# Design review: an antibody Fv against a Planctomycetota ferredoxin

The target is a ferredoxin from a Planctomycetota bacterium, possibly one domain of the full protein.

Target sequence: MNAHAGADAVAGWRVIASLAENPPMTISTAWIDEGCIGCGACATVCPQVFVLPMSDAEIAGSARADGLTGTNREQRSALHAHIVAECGDEIEEAAAGCPVDVIRLVA

Starting Fv: VH: QVQLVQSGAELKKPGSSVKVSCKASGYTSPYYTINWVKQAPGQGLEWIGRIIPGFGFTHYNQDFKDKATLTVDKSTNTAYMELSSLRSEDTAVYYCARNRGNFLGDWGQGTLVTVSS VL: DIQMTQSPSTLSASVGDRVTITCKASENIEIFLSWYQQKPGKAPKLLIYGASNLETGVPSRFSGSGSGTDFTLTISSLQPDDFATYYCGQNYNGLFTFGQGTKVEVK

The two are predicted to dock like this:
């Protein structure tokens, strides 16, 4: 699990506030629509789920229940429960930070 | 919790420009998107565009591409929206908002821009 | 452009009433619809994301339903704090558009 400590002075508060006031969205699946610009922000935020094997972002096969690679746009395979449990904050942040908003999340 | 604090109200003459700021605090991840939304008096919400502070990438509503310019100052974690060639129809409250997933989860308090002769 | 049409534009109601607001998209947006509450002089506040998921801290009397083009926000028993203007918004394609708003006011 990536340590999401935040930059604020009180790490314990930031973690508690993140969990209490702004918990991660409930997420069952994620995919990538057409239009990725290859910026890499999503993979930087959540490398367990997002990868750029060529130039555009994909969902890692190791994160998907179906084990397939690619954007998951057609398959809409669920993410593994342990991935969501470990990386839910980062997955949400990756979608929120996509400049072209092509990372889609469904609860 | 993320807080977005916007600059204060502006009273401007037609033809001038204005630069509204939006500073994020309480959460300093460099990978978040700041959106700008217009609400004219008594009207609904209109999305202007978005910027990623970490990369400076922008995406505009075509209706605003000749009106608004979005920029960021990474050193102060502050996003800016500049409105050019102001006209009376630019009078509105302008909000910055951060995505939560695919939706607008955190909003600034709004900045009233009034364009009056 | 995906156009969002809300109805009604204004709704008069009393405390305790069930309130229903509808939102119709001009094309299929799947579940990428959100509901926002706005009180006079305040910023909008996210209530419901992904058509039916309550944001943290939102009272359970709020619920959302629908998919595709037809969506509903329901307040099961209106409270004094619920008199406000409600907007639906979509982000199916990365280009946010909003309904015109529904003002819920005291009967």
């Amino acid at each position: 699990m990536n340590a999401h400590a935040g930059a604020d002075a009180v790490a314990g508060w930031r973690v508690i506030a993140s969990l209490a006031e702004n918990p991660p969205m409930t997420i069952s699946t994620a995919w990538i629509d057409e239009g990725c610009i290859g910026c890499g922000a999503c993979a930087t935020v959540c490398p367990q789920v997002f990868v750029l094997p060529m130039s555009d972002a994909e969902i890692a096969g190791s994160a998907r229940a179906d084990g397939l690679t690619g954007t998951n746009r057609e398959q809409r395979s669920a993410l593994h429960a342990h991935i969501v449990a470990e990386c839910g904050d980062e997955i949400e942040e990756a979608a929120a930070g996509c400049p072209v908003d092509v990372i889609r999340l469904v609860a | 919790q993320v807080q977005l604090v916007q600059s204060g109200a502006e009273l401007k003459k037609p033809g001038s420009s204005v630069k509204v700021s939006c500073k994020a605090s309480g959460y300093t991840s460099p990978y978040y998107t700041i959106n700008w939304v217009k609400q004219a008096p008594g009207q609904g919400l209109e999305w202007i565009g978005r910027i990623i502070p970490g990369f400076g990438f922008t995406h505009y509503n075509q209706d605003f591409k000749d009106k608004a310019t979005l920029t960021v100052d990474k050193s102060t974690n502050t996003a800016y929206m500049e409105l050019s060639s102001l006209r009376s129809e630019d009078t509105a409250v302008y909000y910055c908002a951060r995505n939560r997933g695919n939706f607008l989860g955190d909003w600034g308090q709004g900045t009233l821009v009034t364009v009056s002769s | 452009d995906i156009q969002m049409t809300q109805s009604p534009s204004t709704l008069s109601a009393s405390v305790g009433d069930r309130v229903t607001i509808t939102c119709k998209a001009s094309e299929n947006i799947e579940i990428f619809l959100s509901w926002y509450q706005q009180k006079p002089g305040k910023a909008p506040k996210l209530l419901i994301y992904g058509a039916s998921n309550l944001e943290t801290g939102v009272p359970s009397r709020f619920s959302g339903s629908g998919s595709g083009t037809d969506f509903t926000l329901t307040i099961s028993s209106l409270q004094p704090d619920d008199f406000a203007t409600y907007y639906c918004g979509q982000n199916y394609n990365g280009l946010f558009t909003f309904g015109q708003g529904t003002k819920v006011e005291v009967k």

Numbering is sequential along each chain. Binder residues are marked VH or VL, and unmarked residues belong to the target.

The site spans helical residues from E92 to G97, the loop from C98 to D101 and the strand from I103 to V106. Around these lie N22, M25, W31, R76 and a patch running from I37 to V45. All structures and effects on binding described here are computed, not measured. Each trial modifies the current lead, initially the starting Fv, and is compared with it.

## 1. VL F32Q

VL F32Q is predicted to weaken binding greatly. This CDR-L1 phenylalanine rests against W31 and R104, neighbours that suit an aromatic ring. The variant cannot be placed reliably on the target, but a flexible, polar glutamine is probably a poor substitute for that flat surface.

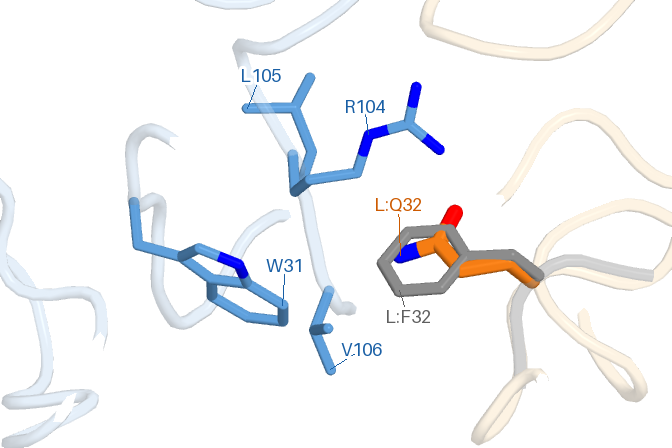
VL F32Q is overlaid on the earlier pose, with the old side chain gray, the new one orange and target W31, R104, L105 and V106 blue. Dashes in these pictures mark polar contacts in a single prediction; a bond that most other predictions lack is treated as absent in the text.

## 2. VH F57Y and VH N99Q

Together, VH F57Y and VH N99Q are predicted to be highly deleterious. In the current lead, VH F57 in CDR-H2 covers I37, C39 and P99, while VH N99 in CDR-H3 meets A96. A hydroxyl may be unwelcome on that nonpolar patch, but the modelled complex is uncertain and neither substitution is isolated.

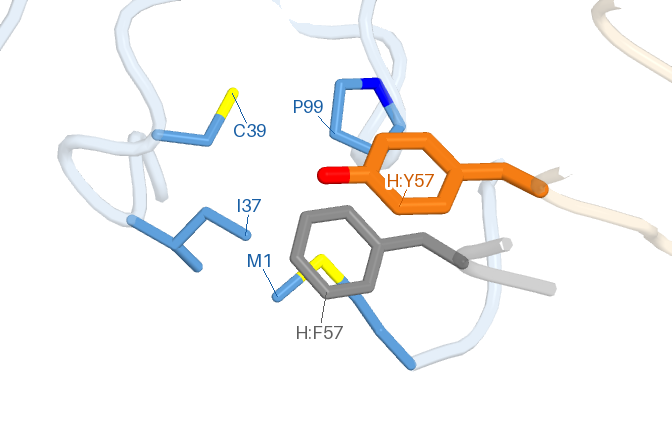
VH F57Y is shown with target M1, I37, C39 and P99.

## 3. VL F32L

With VL F32L, the Fv is predicted to bind far worse. Leucine keeps the position beside W31 and R104 hydrophobic, yet no dependable binding geometry emerges. Since glutamine also fares badly, the ring itself seems to matter, perhaps through aromatic packing and a cation–π interaction.

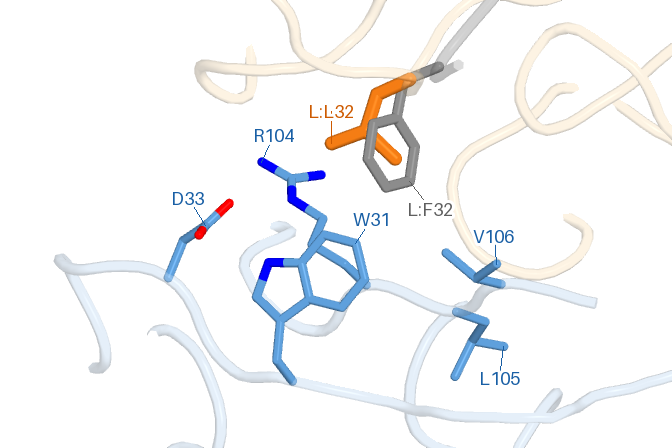
VL F32L is shown with target W31, D33, R104 and V106.

## 4. VL G94N and VL F96L

Combining VL G94N with VL F96L is expected to reduce affinity. Both original CDR-L3 residues graze D101, and the glycine also brushes R104. Such light contacts explain little, and the variant's own are uncertain. The glycine or the ring may instead support the loop's shape.

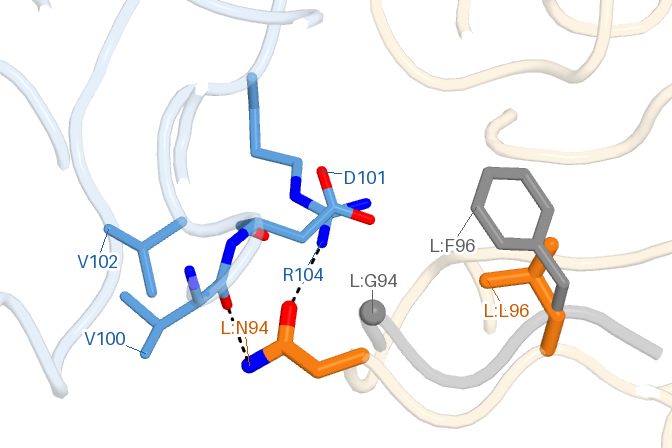
VL G94N and VL F96L are shown with target V100, D101, V102 and R104.

## 5. VH F57R and VH R100Q

The pair VH F57R and VH R100Q is predicted to be very harmful. The first puts a charge where a ring covers I37, C39 and P99. The second removes a CDR-H3 arginine that lies against N22 and E92 and hydrogen-bonds to the P23 backbone. Either could be responsible, and the variant yields no trustworthy structure.

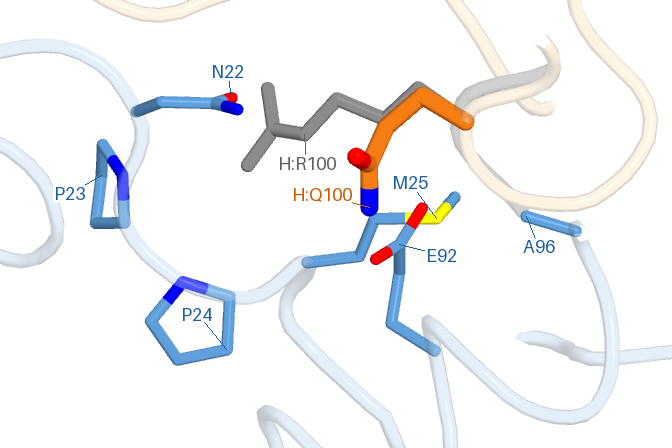
VH R100Q is overlaid on the earlier pose near target N22, P23, M25 and E92.

## 6. VH S29T and VH N99R

VH S29T with VH N99R is predicted to strengthen binding, and the variant becomes the current lead. Where VH N99 simply rests on A96, the arginine also hydrogen-bonds to the backbones of A95, A96 and C98 and forms a salt bridge with D101. Its long, positive side chain suits the carbonyls exposed at a helix end and the acid beside them.

In CDR-H1, VH T29 only skims V45 and E93, giving up the serine's hydrogen bond to E93. Elsewhere, VH T33 gains contact with G97 and VH N102 loses its bond to D101. The contacts suggest that the arginine contributes, although the two substitutions are not tested separately.

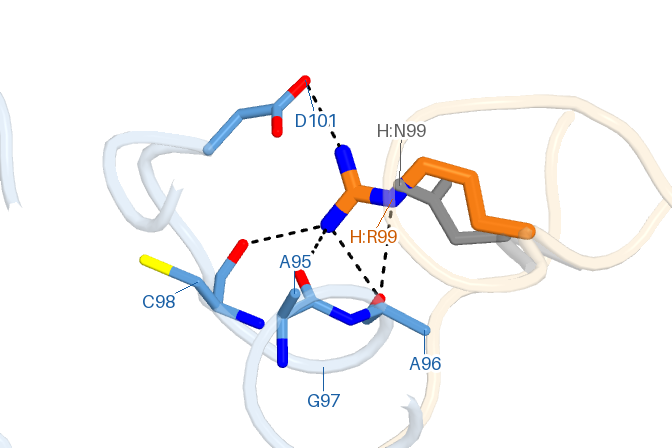
VH N99R is shown with target A95, A96, G97, C98 and D101.

## 7. VL F32L and VL Y49L

VL F32L plus VL Y49L is expected to reduce affinity sharply. In the current lead, the framework residue VL Y49 leans on M25 and hydrogen-bonds to the T26 backbone, a bond that leucine's side chain cannot make. The new contacts are unresolved. Because VL F32L alone is already unfavorable in trial 3, the cost of losing the tyrosine remains unknown.

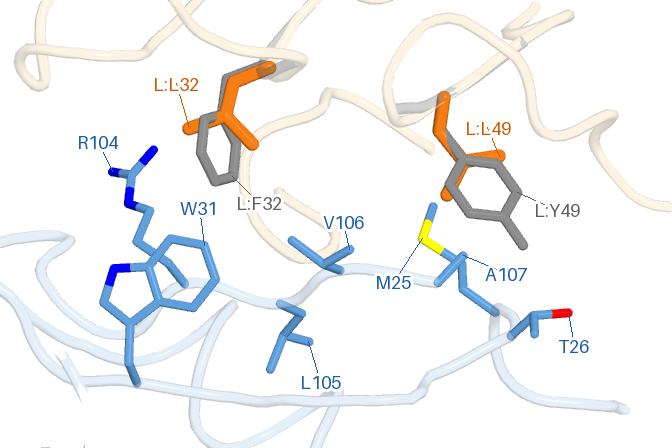
VL F32L and VL Y49L are overlaid on the earlier pose near target M25, T26, W31 and R104.

## 8. VH R100W

The VH R100W variant is predicted to bind much worse. In the current lead, this arginine bonds to the P23 backbone, touches M25 and forms a salt bridge with E92. Tryptophan removes the charge and adds a rigid ring that this version of the loop may not accommodate, though its placement is uncertain.

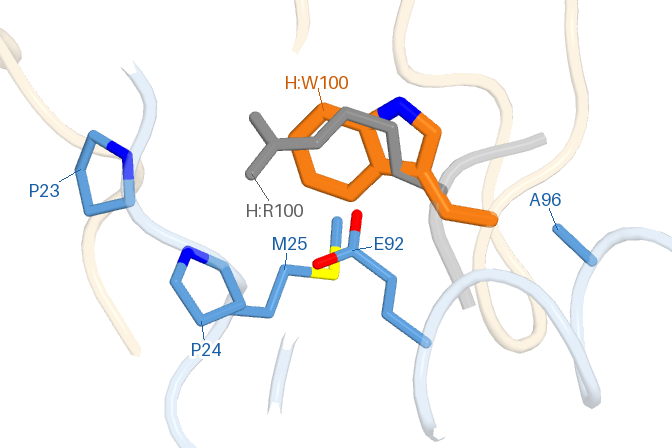
VH R100W is overlaid on the earlier pose near target P23, M25 and E92.

## 9. VH T33R

VH T33R is predicted to be strongly deleterious. The small CDR-H1 threonine sits against G97 and hydrogen-bonds to the A96 backbone. No reliable complex emerges with arginine, which probably crowds a helix end already occupied by VH R99.

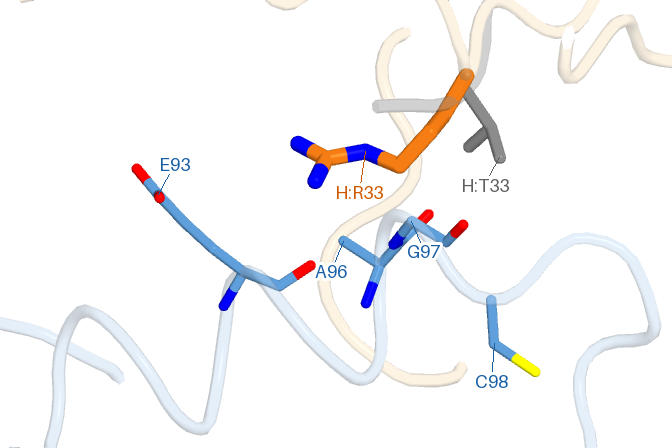
VH T33R is overlaid on the earlier pose near target E93, A96, G97 and C98.

## 10. VH N102T

The substitution VH N102T is predicted to weaken binding severely. This CDR-H3 asparagine lies along R104 and bonds to the backbones of I103 and L105. An amide can both donate and accept hydrogen bonds, which suits a strand edge. The shorter, branched threonine probably cannot match this, though its contacts cannot be assigned.

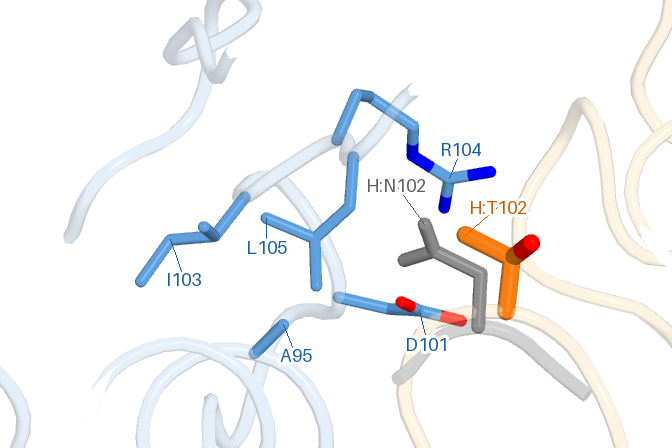
VH N102T is overlaid on the earlier pose near target D101, I103, R104 and L105.

## 11. VH R99F

VH R99F is expected to reduce affinity by a large margin. Phenylalanine can reproduce neither the arginine's backbone bonds to A95, A96 and C98 nor its salt bridge with D101, and the variant has no convincing placement. Bulk alone appears insufficient here.

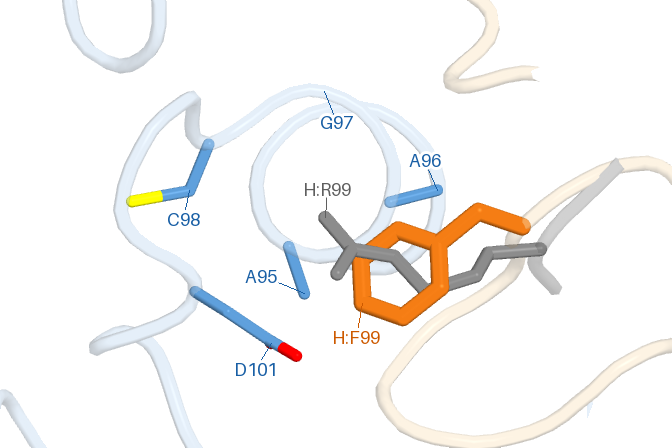
VH R99F is overlaid on the earlier pose near target A95, A96, C98 and D101.

## 12. VH R100W, VH G101S and VL Y92G

The combination of VH R100W, VH G101S and VL Y92G is predicted to be beneficial, and all three pass into the current lead. VH W100 gives up the arginine's salt bridge and its bond to P23, but lies against M25 and E92 and hydrogen-bonds to E92. VH S101 replaces the glycine's glancing contacts with a bond from its own backbone to E92.

In CDR-L3, VL G92 loses the tyrosine's backbone bond to R104 and only brushes that residue. VH N102 regains its bond to D101, while VL Y49 loses its bond to T26.

Tryptophan alone fares badly in trial 8, so context matters. One or both accompanying substitutions may let the loops settle around the larger ring.

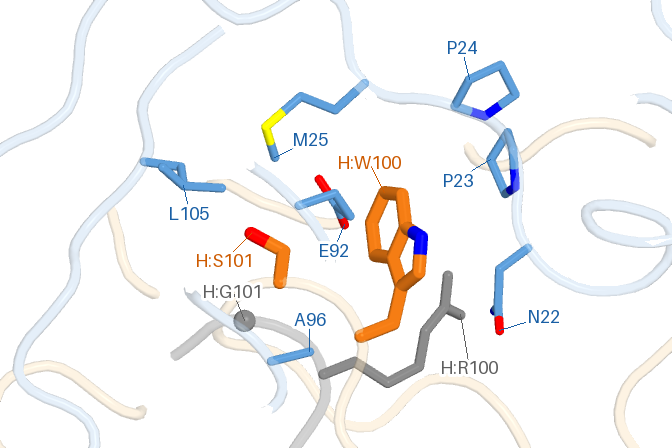
VH R100W and VH G101S are shown with target N22, M25, E92, A96 and L105.

## 13. VL L95E

VL L95E is expected to enhance affinity and joins the current lead. Neither leucine nor glutamate makes lasting contact with the target from this CDR-L3 position. The Fv shifts on the target, and VL T56 in CDR-L2 gains contact with N22. The effect is presumably indirect, as local contacts do not explain it.

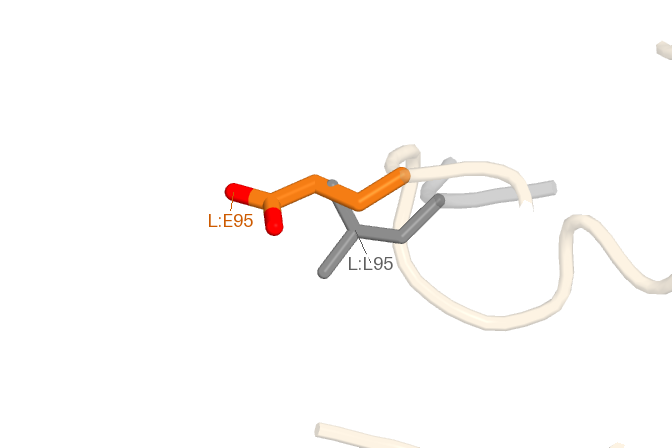
VL L95E is shown with no target residue close enough to draw.

## 14. VH T33V, VH R50F and VH S101L

With VH T33V, VH R50F and VH S101L, the design is predicted to bind far worse. Valine lacks the hydroxyl that bonds to the A96 backbone, and phenylalanine cannot replace the CDR-H2 arginine's bond to the P99 backbone. Leucine's bulk could disturb the backbone bond from VH S101 to E92. The resulting geometry is uncertain, and these effects cannot be separated.

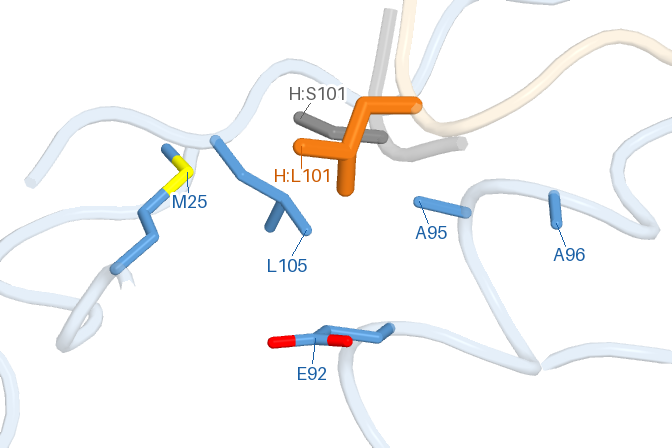
VH S101L is shown with target M25, E92, A95, A96 and L105.

## 15. VH T28I, VH S101G and VL G92Y

VH T28I, VH S101G and VL G92Y are together predicted to be very harmful. In the current lead, VH T28 in CDR-H1 has no persistent target contact, VH S101 bonds to E92 and VL G92 grazes R104. The variant's contacts cannot be established. The reversions again pair VH W100 with VH G101 and VL Y92, as in trial 8, which supports the idea that tryptophan needs at least one of its companion substitutions. VH T28I may also contribute.

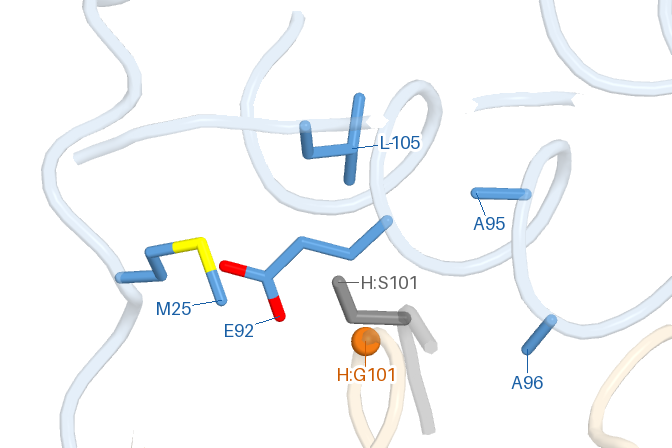
VH S101G is shown with target M25, E92, A95, A96 and L105.

## The final design

The best design comes from trial 13 and is predicted to bind far better than the starting Fv. It carries S29T, N99R, R100W and G101S in VH, and Y92G and L95E in VL.

Final Fv: VH: QVQLVQSGAELKKPGSSVKVSCKASGYTTPYYTINWVKQAPGQGLEWIGRIIPGFGFTHYNQDFKDKATLTVDKSTNTAYMELSSLRSEDTAVYYCARRWSNFLGDWGQGTLVTVSS VL: DIQMTQSPSTLSASVGDRVTITCKASENIEIFLSWYQQKPGKAPKLLIYGASNLETGVPSRFSGSGSGTDFTLTISSLQPDDFATYYCGQNGNGEFTFGQGTKVEVK

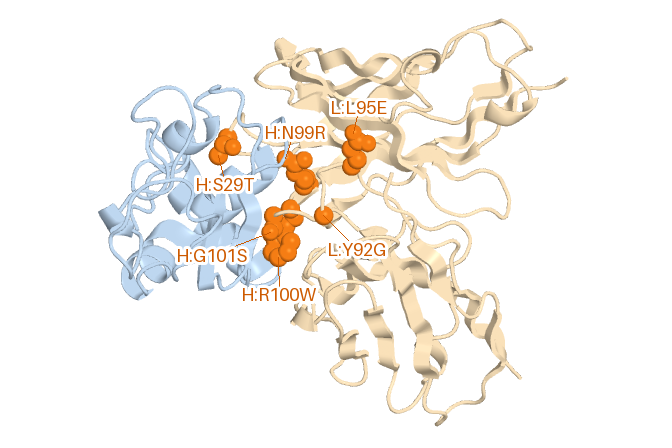
The final complex shows the target in pale blue and the binder in pale orange, with side chains that differ from the start as orange spheres.

## What this target wants from a binder

The predictions favor a polar centre that bonds to the target's backbone. Arginine at VH 99 engages the helix end and D101, while asparagine at VH 102 pairs with the strand at I103 and L105. The small VH T33 and the long VH R50 add bonds to A96 and P99, respectively.

Around this centre, they favor aromatic side chains, most clearly VL F32 against W31 and R104. VH Y31, VH F55 and VH F57 cover the patch from I37 to V45, and VL Y49 meets M25, although none of these is tested alone. Tryptophan at VH 100 suits M25 and E92 when accompanied by VH S101 and VL G92, so these are best kept together. Glutamate is favored at VL 95 despite having no lasting target contact.

The predictions argue against losing the ring at VL 32, placing arginine at VH 33, swapping VH R99 for a hydrophobic ring, giving up the amide at VH 102, or introducing VH W100 alone.